Mutations in a nanobody against a DUF5675 protein

The starting design was a 119-residue nanobody, modelled against a patch of strands and loops on a DUF5675 domain-containing protein from Flavobacteriaceae. All structures and binding effects here were computed, and none was measured.

Target sequence: MLMLKRIYLATAVHGELTLNGKHIAYTIELPWQDNKKRISCVPEGIYVLRKRYSEKFKWYFVLLDVPNRNCILIHPANDAQKELQGCIAPVTQFTAEGKGTESRKTMQKLTNALEPYRINRQIKLCITSNTSENEKQ

Starting design: ELQLVESGGGLVQAGGSLTVSCAASGDILDIDKLGWSRQAPGKERELVAEISVLDRIKYADTVKGRFTISRDNAKNTLYLQMNSLKPEDTAMYYCAAYIEEAGGEYVHWGQGTQVTVSG

Predicted complex (target, then binder):
Amino acid sequence: MLMLKRIYLATAVHGELTLNGKHIAYTIELPWQDNKKRISCVPEGIYVLRKRYSEKFKWYFVLLDVPNRNCILIHPANDAQKELQGCIAPVTQFTAEGKGTESRKTMQKLTNALEPYRINRQIKLCITSNTSENEKQ
Amino acid sequence: ELQLVESGGGLVQAGGSLTVSCAASGDILDIDKLGWSRQAPGKERELVAEISVLDRIKYADTVKGRFTISRDNAKNTLYLQMNSLKPEDTAMYYCAAYIEEAGGEYVHWGQGTQVTVSG
């Protein structure tokens, strides 16, 4: 089970990805803004990931069936405000709110770690937190 | 090379029923959603129905309760059962496969099958 546990901050969301309880990566996202396109992280829930390739990102993942959103990805980025429009970026460590390091290396680590657990080229991601809906804003 | 081939279109009387089919072949494992859209002469193409690989279904308001989208994964075939057909349903019906990528959503279209509702 791939789990993303979020902490909602003023200008970003920080998170931790675990696979079967073991740490894989930290994450950065845009803050929660009521699922508004291009400015908000996506809702909590369970999503199916599909692996894809581009020259820009190399291997990355797409989250399927995100409510009212399209093309929500897990892809490399070190700065959520500058580089994300609702996607999720894995990082090795945080350097400031919404910023981290070595996202491309971390993305490669994540891709390799998930490959044995994919079924029909898919794996489930559970996004959760201990934060109530009112506290996300 | 993803290919989509529609079939089953034809002439039907108002109030009648018709099923159109779409056979998918080639690189089908990357498809995120399948759907039907239609285009009448002089009008823009409009979404009729779609189904995701997770079986989430959406319908256009104009067809809800009358049309049913379904798929058969063993045959890689998408269906649209159209009941209580009206002259306003007359259109070229296109099968679509949607793939979400880093650069945006990509749509593969079939060539279409004509549905004509008389009366």
């Amino acid at each position: 089970m791939l789990m993303l546990k979020r902490i909602y901050l003023a200008t970003a969301v920080h998170g931790e990805l675990t696979l079967n309880g073991k740490h894989i990566a930290y994450t950065i996202e845009l803050p929660w803004q009521d699922n508004k396109k291009r400015i908000s992280c996506v809702p909590e829930g369970i999503y199916v990931l599909r692996k894809r390739y581009s020259e820009k990102f190399k291997w990355y993942f797409v989250l399927l069936d995100v409510p009212n959103r399209n093309c929500i990805l897990i892809h490399p980025a070190n700065d959520a405000q500058k580089e994300l429009q609702g996607c999720i970026a894995p990082v090795t460590q945080f350097t400031a709110e919404g910023k981290g390091t070595e996202s491309r290396k971390t993305m490669q680590k994540l891709t390799n770690a998930l490959e044995p657990y994919r079924i029909n080229r898919q794996i489930k991601l559970c996004i959760t937190s201990n934060t109530s809906e009112n506290e996300k804003q | 090379e993803l290919q989509l081939v529609e079939s089953g279109g034809g002439l039907v009387q108002a109030g009648g029923s018709l099923t159109v089919s779409c056979a998918a072949s080639g690189d089908i494992l990357d498809i995120d959603k399948l759907g039907w859209s239609r285009q009448a002469p002089g009008k823009e193409r409009e979404l009729v129905a779609e189904i995701s690989v997770l079986d989430r279904i959406k319908y256009a308001d104009t067809v809800k309760g009358r049309f049913t989208i379904s798929r058969d994964n063993a045959k890689n075939t998408l269906y649209l059962q159209m009941n209580s057909l009206k002259p306003e349903d007359t259109a070229m019906y296109y099968c679509a496969a949607y793939i979400e990528e880093a650069g945006g959503e990509y749509v593969h279209w079939g060539q279409g099958t004509q549905v004509t509702v008389s009366g």

Numbering is sequential along each chain, with no antibody scheme. In CDR1, the backbone of Leu29, Asp30 and Ile31 hydrogen-bonded to target Arg50 or Arg52, while Asp32 formed salt bridges with both. In CDR2, Ser52, Leu54 and Arg56 gathered around target Asp65, with Leu54 also resting on target Val48. In CDR3, Glu100 met target Arg52, Asn70 and Cys71, and Ala102 lay against target Phe57 and Tyr60.

Step 1. With Asp30Gln and Ala102Leu together, the binder was predicted to hold the target less firmly. Its Asp30 and Ala102 had made backbone hydrogen bonds to target Arg52 and Tyr60, respectively, but the variant could not be placed reliably. Leucine may have crowded the aromatic rings that alanine fitted against, though neither mutation could be blamed separately. The starting design remained the baseline.

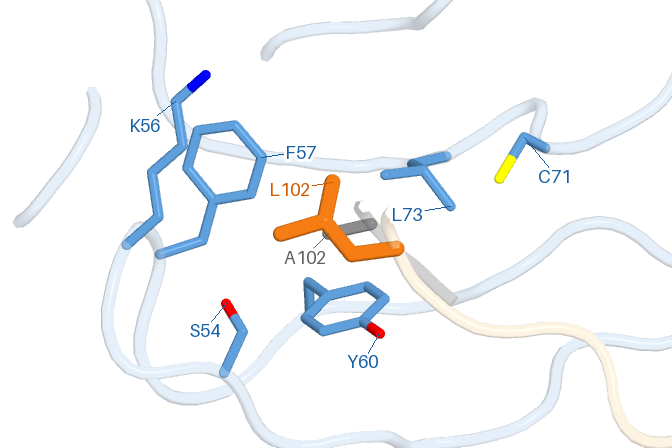
Binder Ala102Leu, with the old side chain in gray, the new in orange, and target residues including Phe57 and Tyr60 in blue. In every panel, a dashed line is a polar contact in that particular model; the text counts only contacts that most of the models share.

Step 2. According to the prediction, Leu54Asn made the binder about equally good at holding the target. Asparagine still rested on target Val48 and replaced leucine's packing against target Asp65 with a hydrogen bond. This looked like an even trade between similarly sized side chains, and it was not kept.

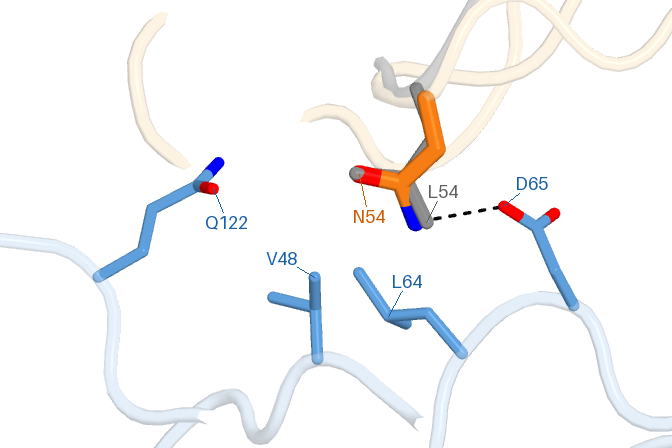
Binder Leu54Asn beside target Val48, Leu64 and Asp65.

Step 3. Bearing Asp30Trp, the binder was expected to bind less strongly. The backbone hydrogen bond to target Arg52 survived, but neighbouring binder Leu29 lost its own to target Arg50. Accommodating the indole may have disturbed the loop, so the cost could have been indirect. Asp30 stayed.

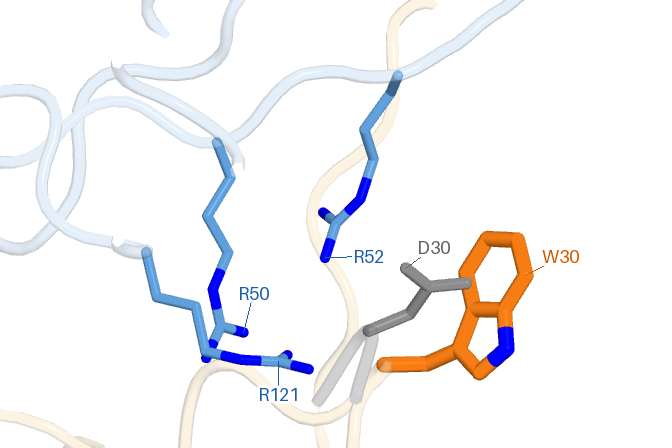
Binder Asp30Trp with target Arg50, Arg52 and Arg121.

Step 4. With Val53Glu, the modelled binder appeared to bind far less tightly. Valine had only grazed target Arg50 and Leu64, and the variant had no dependable placement. Despite the nearby arginine, a carboxylate may have been costly to shield from water beside leucine. The mutation was dropped.

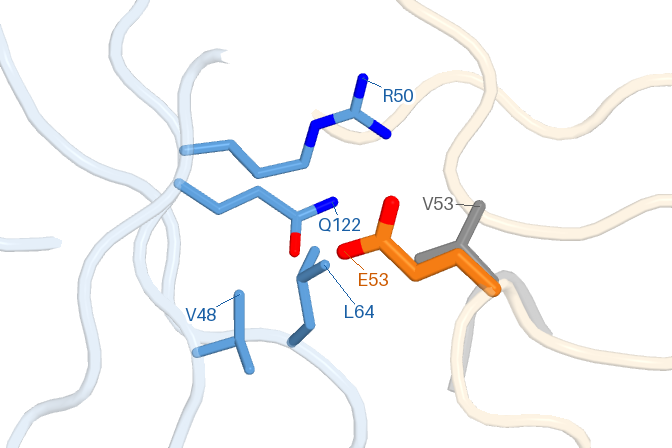
Binder Val53Glu laid onto the earlier pose, near target Val48, Arg50 and Leu64.

Step 5. With Asp30Tyr, the binder held the target about as firmly in the prediction, and the baseline stood. The hydrogen bond to target Arg52 persisted, as a backbone bond can when the side chain changes. Since tyrosine was tolerated, aromatic bulk alone did not explain the tryptophan result.

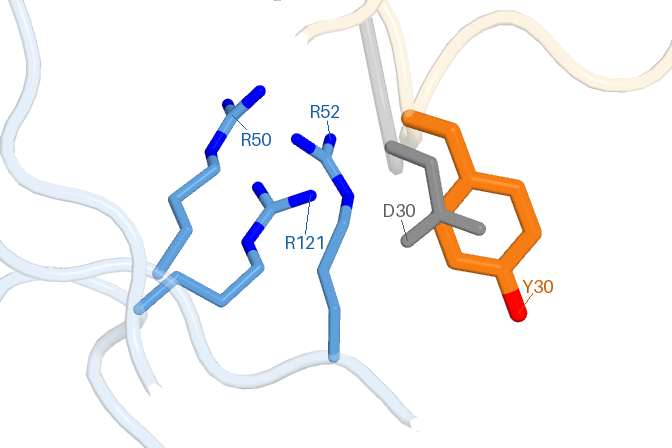
Binder Asp30Tyr with target Arg50, Arg52 and Arg121.

Step 6. According to the prediction, Leu29Ser made the binder better at holding the target. Leucine's packing against target Arg121 and backbone hydrogen bond to target Arg50 gave way to a glancing contact with Arg50. Meanwhile, binder Leu54 settled against target Leu64. That hydrophobic contact may have helped, since the local losses did not explain a gain. Ser29 entered the baseline.

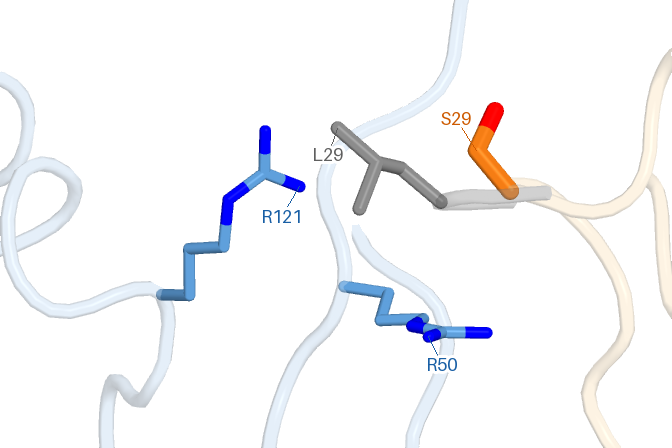
Binder Leu29Ser beside target Arg50 and Arg121.

Step 7. Bearing Leu54Tyr, the binder was computed to bind far less strongly than the new baseline. Leucine had nestled against target Val48 and Leu64, whereas no trustworthy arrangement emerged with tyrosine. Its long, rigid ring probably did not fit a site that had accepted leucine and asparagine. Leu54 was retained.

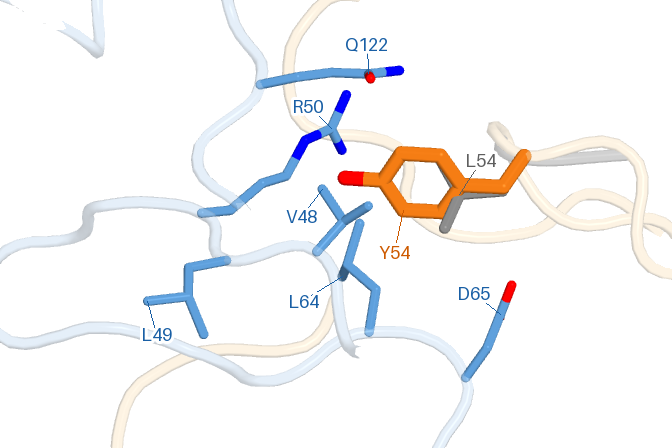
Binder Leu54Tyr laid onto the earlier pose, near target Val48, Leu64 and Asp65.

Step 8. With Asp30Ile and Arg56Gly, the binder appeared to bind far less tightly in the model. Its Asp30 backbone had bonded to target Arg52, while its Arg56 had leaned on target Asp65 and hydrogen-bonded to that residue's backbone. The variant's position was uncertain. Glycine removes a side chain and branched isoleucine can constrain a loop, so either could have contributed. Both were discarded.

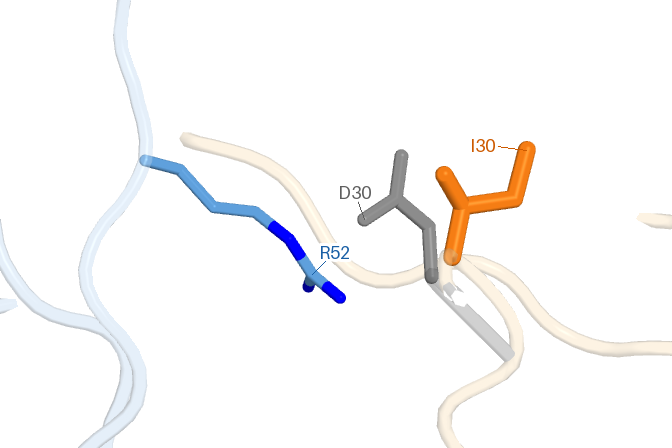
Binder Asp30Ile laid onto the earlier pose, beside target Arg52.

Step 9. With Ile99Glu, the binder's predicted hold was far less firm. Isoleucine had brushed target Arg52, and glutamate found no lasting partner on the target despite its complementary charge. So small a contact change did not explain so large a loss. Ile99 stayed.

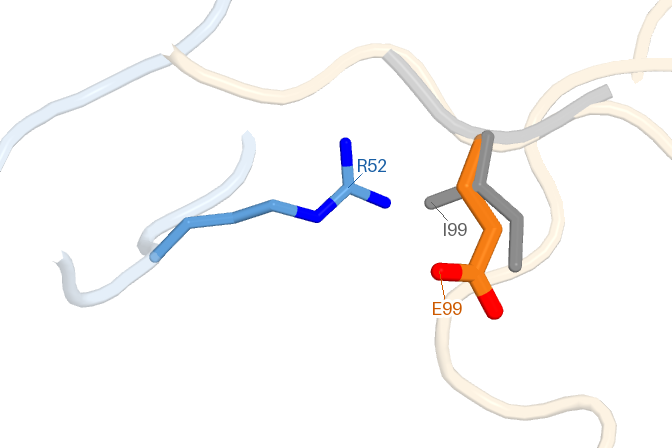
Binder Ile99Glu beside target Arg52.

Step 10. By the prediction, Asp32Asn made the binder far worse at holding the target. The salt bridges to target Arg50 and Arg52 disappeared, leaving asparagine only skimming the surface, and binder Glu100 lost its backbone bond to Arg52. Binder Asp30 and Glu101 picked up contacts with that arginine, including a salt bridge from Asp30, without making up the loss. Because asparagine is nearly aspartate's shape, the missing charge was the likely cause. Asp32 was retained.

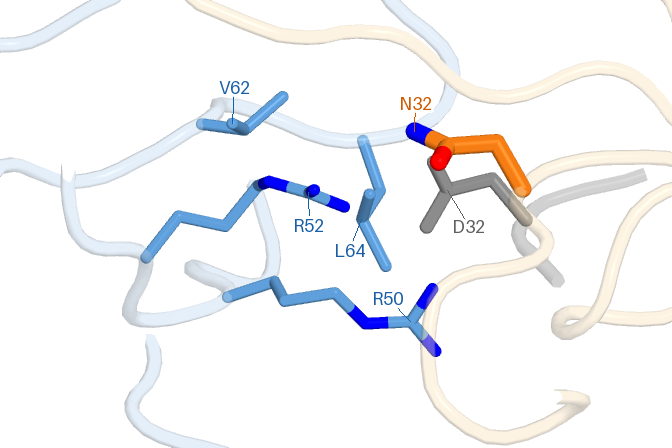
Binder Asp32Asn among target Arg50, Arg52, Val62 and Leu64.

Step 11. Bearing Ser52Lys, the binder was expected to bind far less strongly. Serine's hydrogen bond to target Asp65 became a salt bridge with added packing, but the nanobody shifted. Its Leu54 left target Leu64, its Arg56 lost the bond to Asp65's backbone, and its Glu100 came away from target Asn70. Making room for lysine apparently cost more than the charge pair returned, and Ser52 stayed.

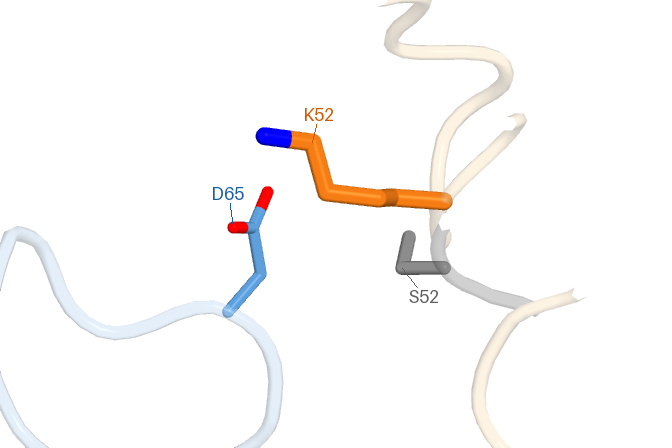
Binder Ser52Lys beside target Asp65.

Step 12. With Leu54Arg, the modelled binder appeared to bind far less tightly. Leucine had covered target Val48 and Leu64, but the arginine variant could not be positioned with confidence. As with tyrosine, excess size was a plausible cause, here with a charge brought to a hydrophobic patch. The baseline was unchanged.

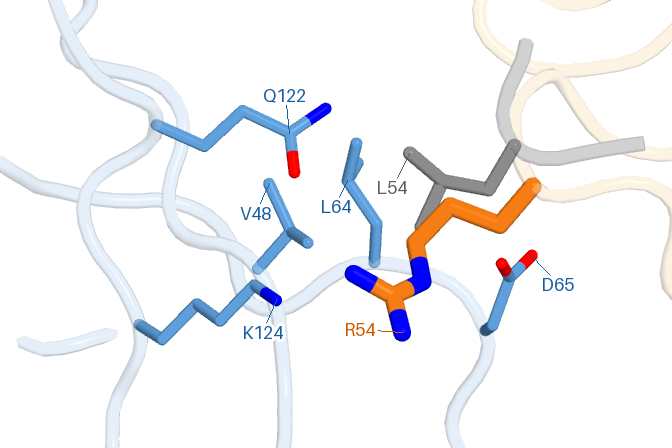
Binder Leu54Arg with target Val48, Leu64, Asp65 and Lys124.

Step 13. With Arg56Lys, the binder was predicted to hold the target more firmly. Lysine kept the positive charge and the packing against target Asp65, but lacked arginine's hydrogen bond to that residue's backbone. The contacts offered no clear reason for the gain. Lys56 joined Ser29 in the baseline.

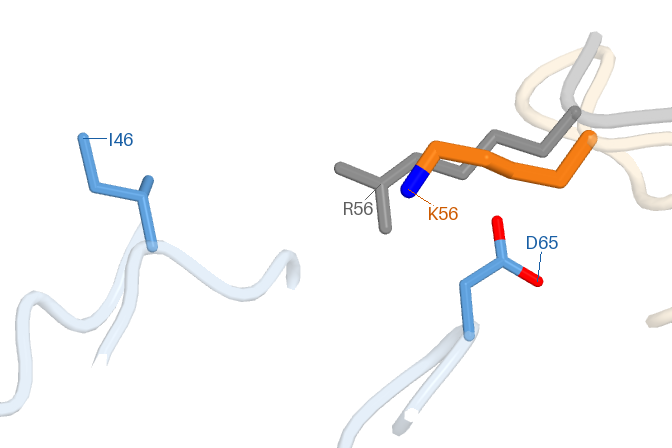
Binder Arg56Lys beside target Ile46 and Asp65.

Step 14. According to the prediction, Asp30Ser left the binder not appreciably better or worse at holding the target. The backbone hydrogen bond to target Arg52 remained, again suggesting that this position did not need a negative charge. The mutation was not carried forward.

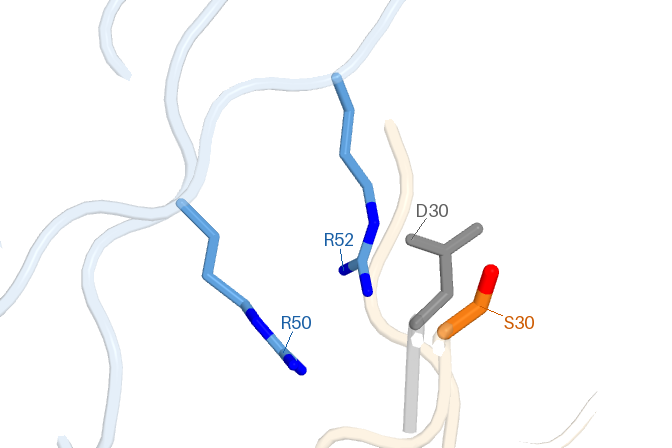
Binder Asp30Ser beside target Arg50 and Arg52.

Step 15. Bearing Ile31Gln and Glu101Arg, the binder was computed to bind more strongly. Gln31 preserved the backbone bond to target Arg50. Arg101, like the glutamate before it, made only faint contact with target Tyr60 and Cys71, and now also grazed target Arg52. Binder Asp30 switched its backbone bond from Arg52 to Arg50, and binder Ile99 closed against Arg52. The gain may have come from this resettling around the arginines, but could not be assigned to either mutation. Both entered the baseline.

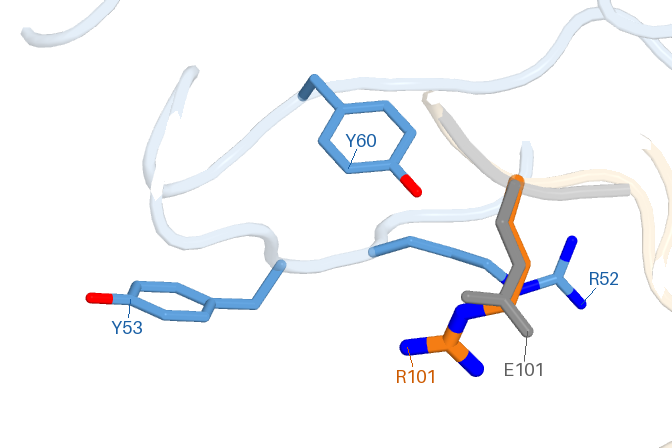
Binder Glu101Arg with target Arg52, Tyr53 and Tyr60.

Step 16. With Ser29Tyr, the binder appeared to bind about as tightly in the model. Tyrosine kept the backbone bond that serine by then made to target Arg50, lay across target Arg50, Asn120 and Arg121, and hydrogen-bonded to target Gln122 and the Asn120 backbone. Binder Asp30 gained a salt bridge to Arg121 but lost its backbone bond to Arg50. That loss, or the cost of stripping water from polar groups, may have offset the additions. Ser29 stayed.

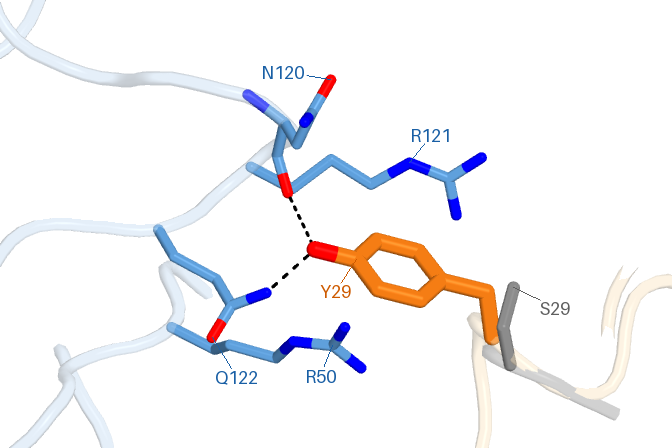
Binder Ser29Tyr among target Arg50, Asn120, Arg121 and Gln122.

Step 17. With Asp32Tyr, the binder was predicted to hold the target far less firmly. Aspartate had bridged target Arg50 and Arg52 and touched target Leu64, while the tyrosine variant yielded no reliable complex. As with asparagine, losing the charge was the likely problem, perhaps compounded by bulk. The mutation was dropped.

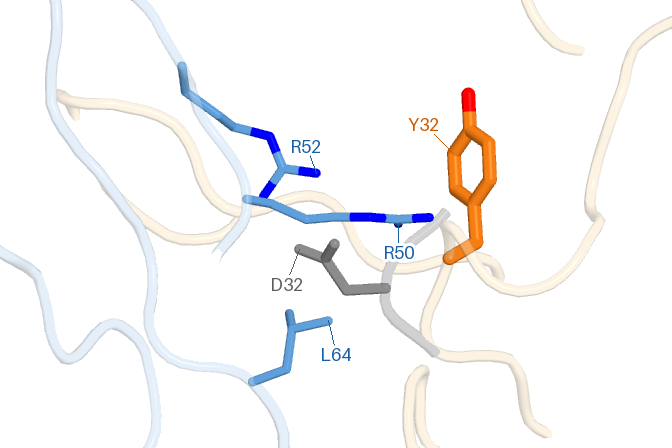
Binder Asp32Tyr laid onto the earlier pose, near target Arg50, Arg52 and Leu64.

The best design was the baseline from step 15, carrying Leu29Ser, Ile31Gln, Arg56Lys and Glu101Arg. Its predicted binding was far better than the start's, and its interface was modelled with confidence.

Final design: ELQLVESGGGLVQAGGSLTVSCAASGDISDQDKLGWSRQAPGKERELVAEISVLDKIKYADTVKGRFTISRDNAKNTLYLQMNSLKPEDTAMYYCAAYIERAGGEYVHWGQGTQVTVSG

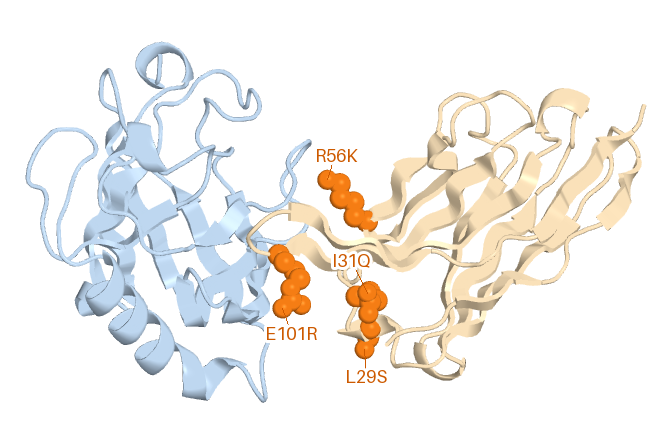
The whole final complex, with the target in pale blue, the binder in pale orange and side chains that differ from the start as orange spheres.

The predictions favored a binder built around target Arg50 and Arg52, with a negative Asp32 pairing with both and the backbone of binder residues 29 to 31 hydrogen-bonding to Arg50. Side chains on that stretch had more freedom: serine or tyrosine served at 29, and aspartate, serine or tyrosine at 30, though tryptophan did worse there. Gln31 and Arg101 were favored as a pair.

In CDR2, the predictions favored a small hydrogen-bonding Ser52 and a positive Lys56 at target Asp65, a compact nonpolar Val53 against target Arg50, and a medium-sized residue such as Leu54 over target Val48 and Leu64. In CDR3, the preferred design kept Ile99 against target Arg52, Glu100 at target Asn70 and Cys71, and a small Ala102 against target Phe57 and Tyr60, although Glu100 was never varied and Ala102 never alone. The binder changes to avoid were removing the charge at 32, placing lysine at 52 or large side chains at 54, introducing glutamate at 53 or 99, and combining Ile30 with Gly56 or Gln30 with Leu102. An opposite charge nearby on the target was not enough to make a charged mutation favorable.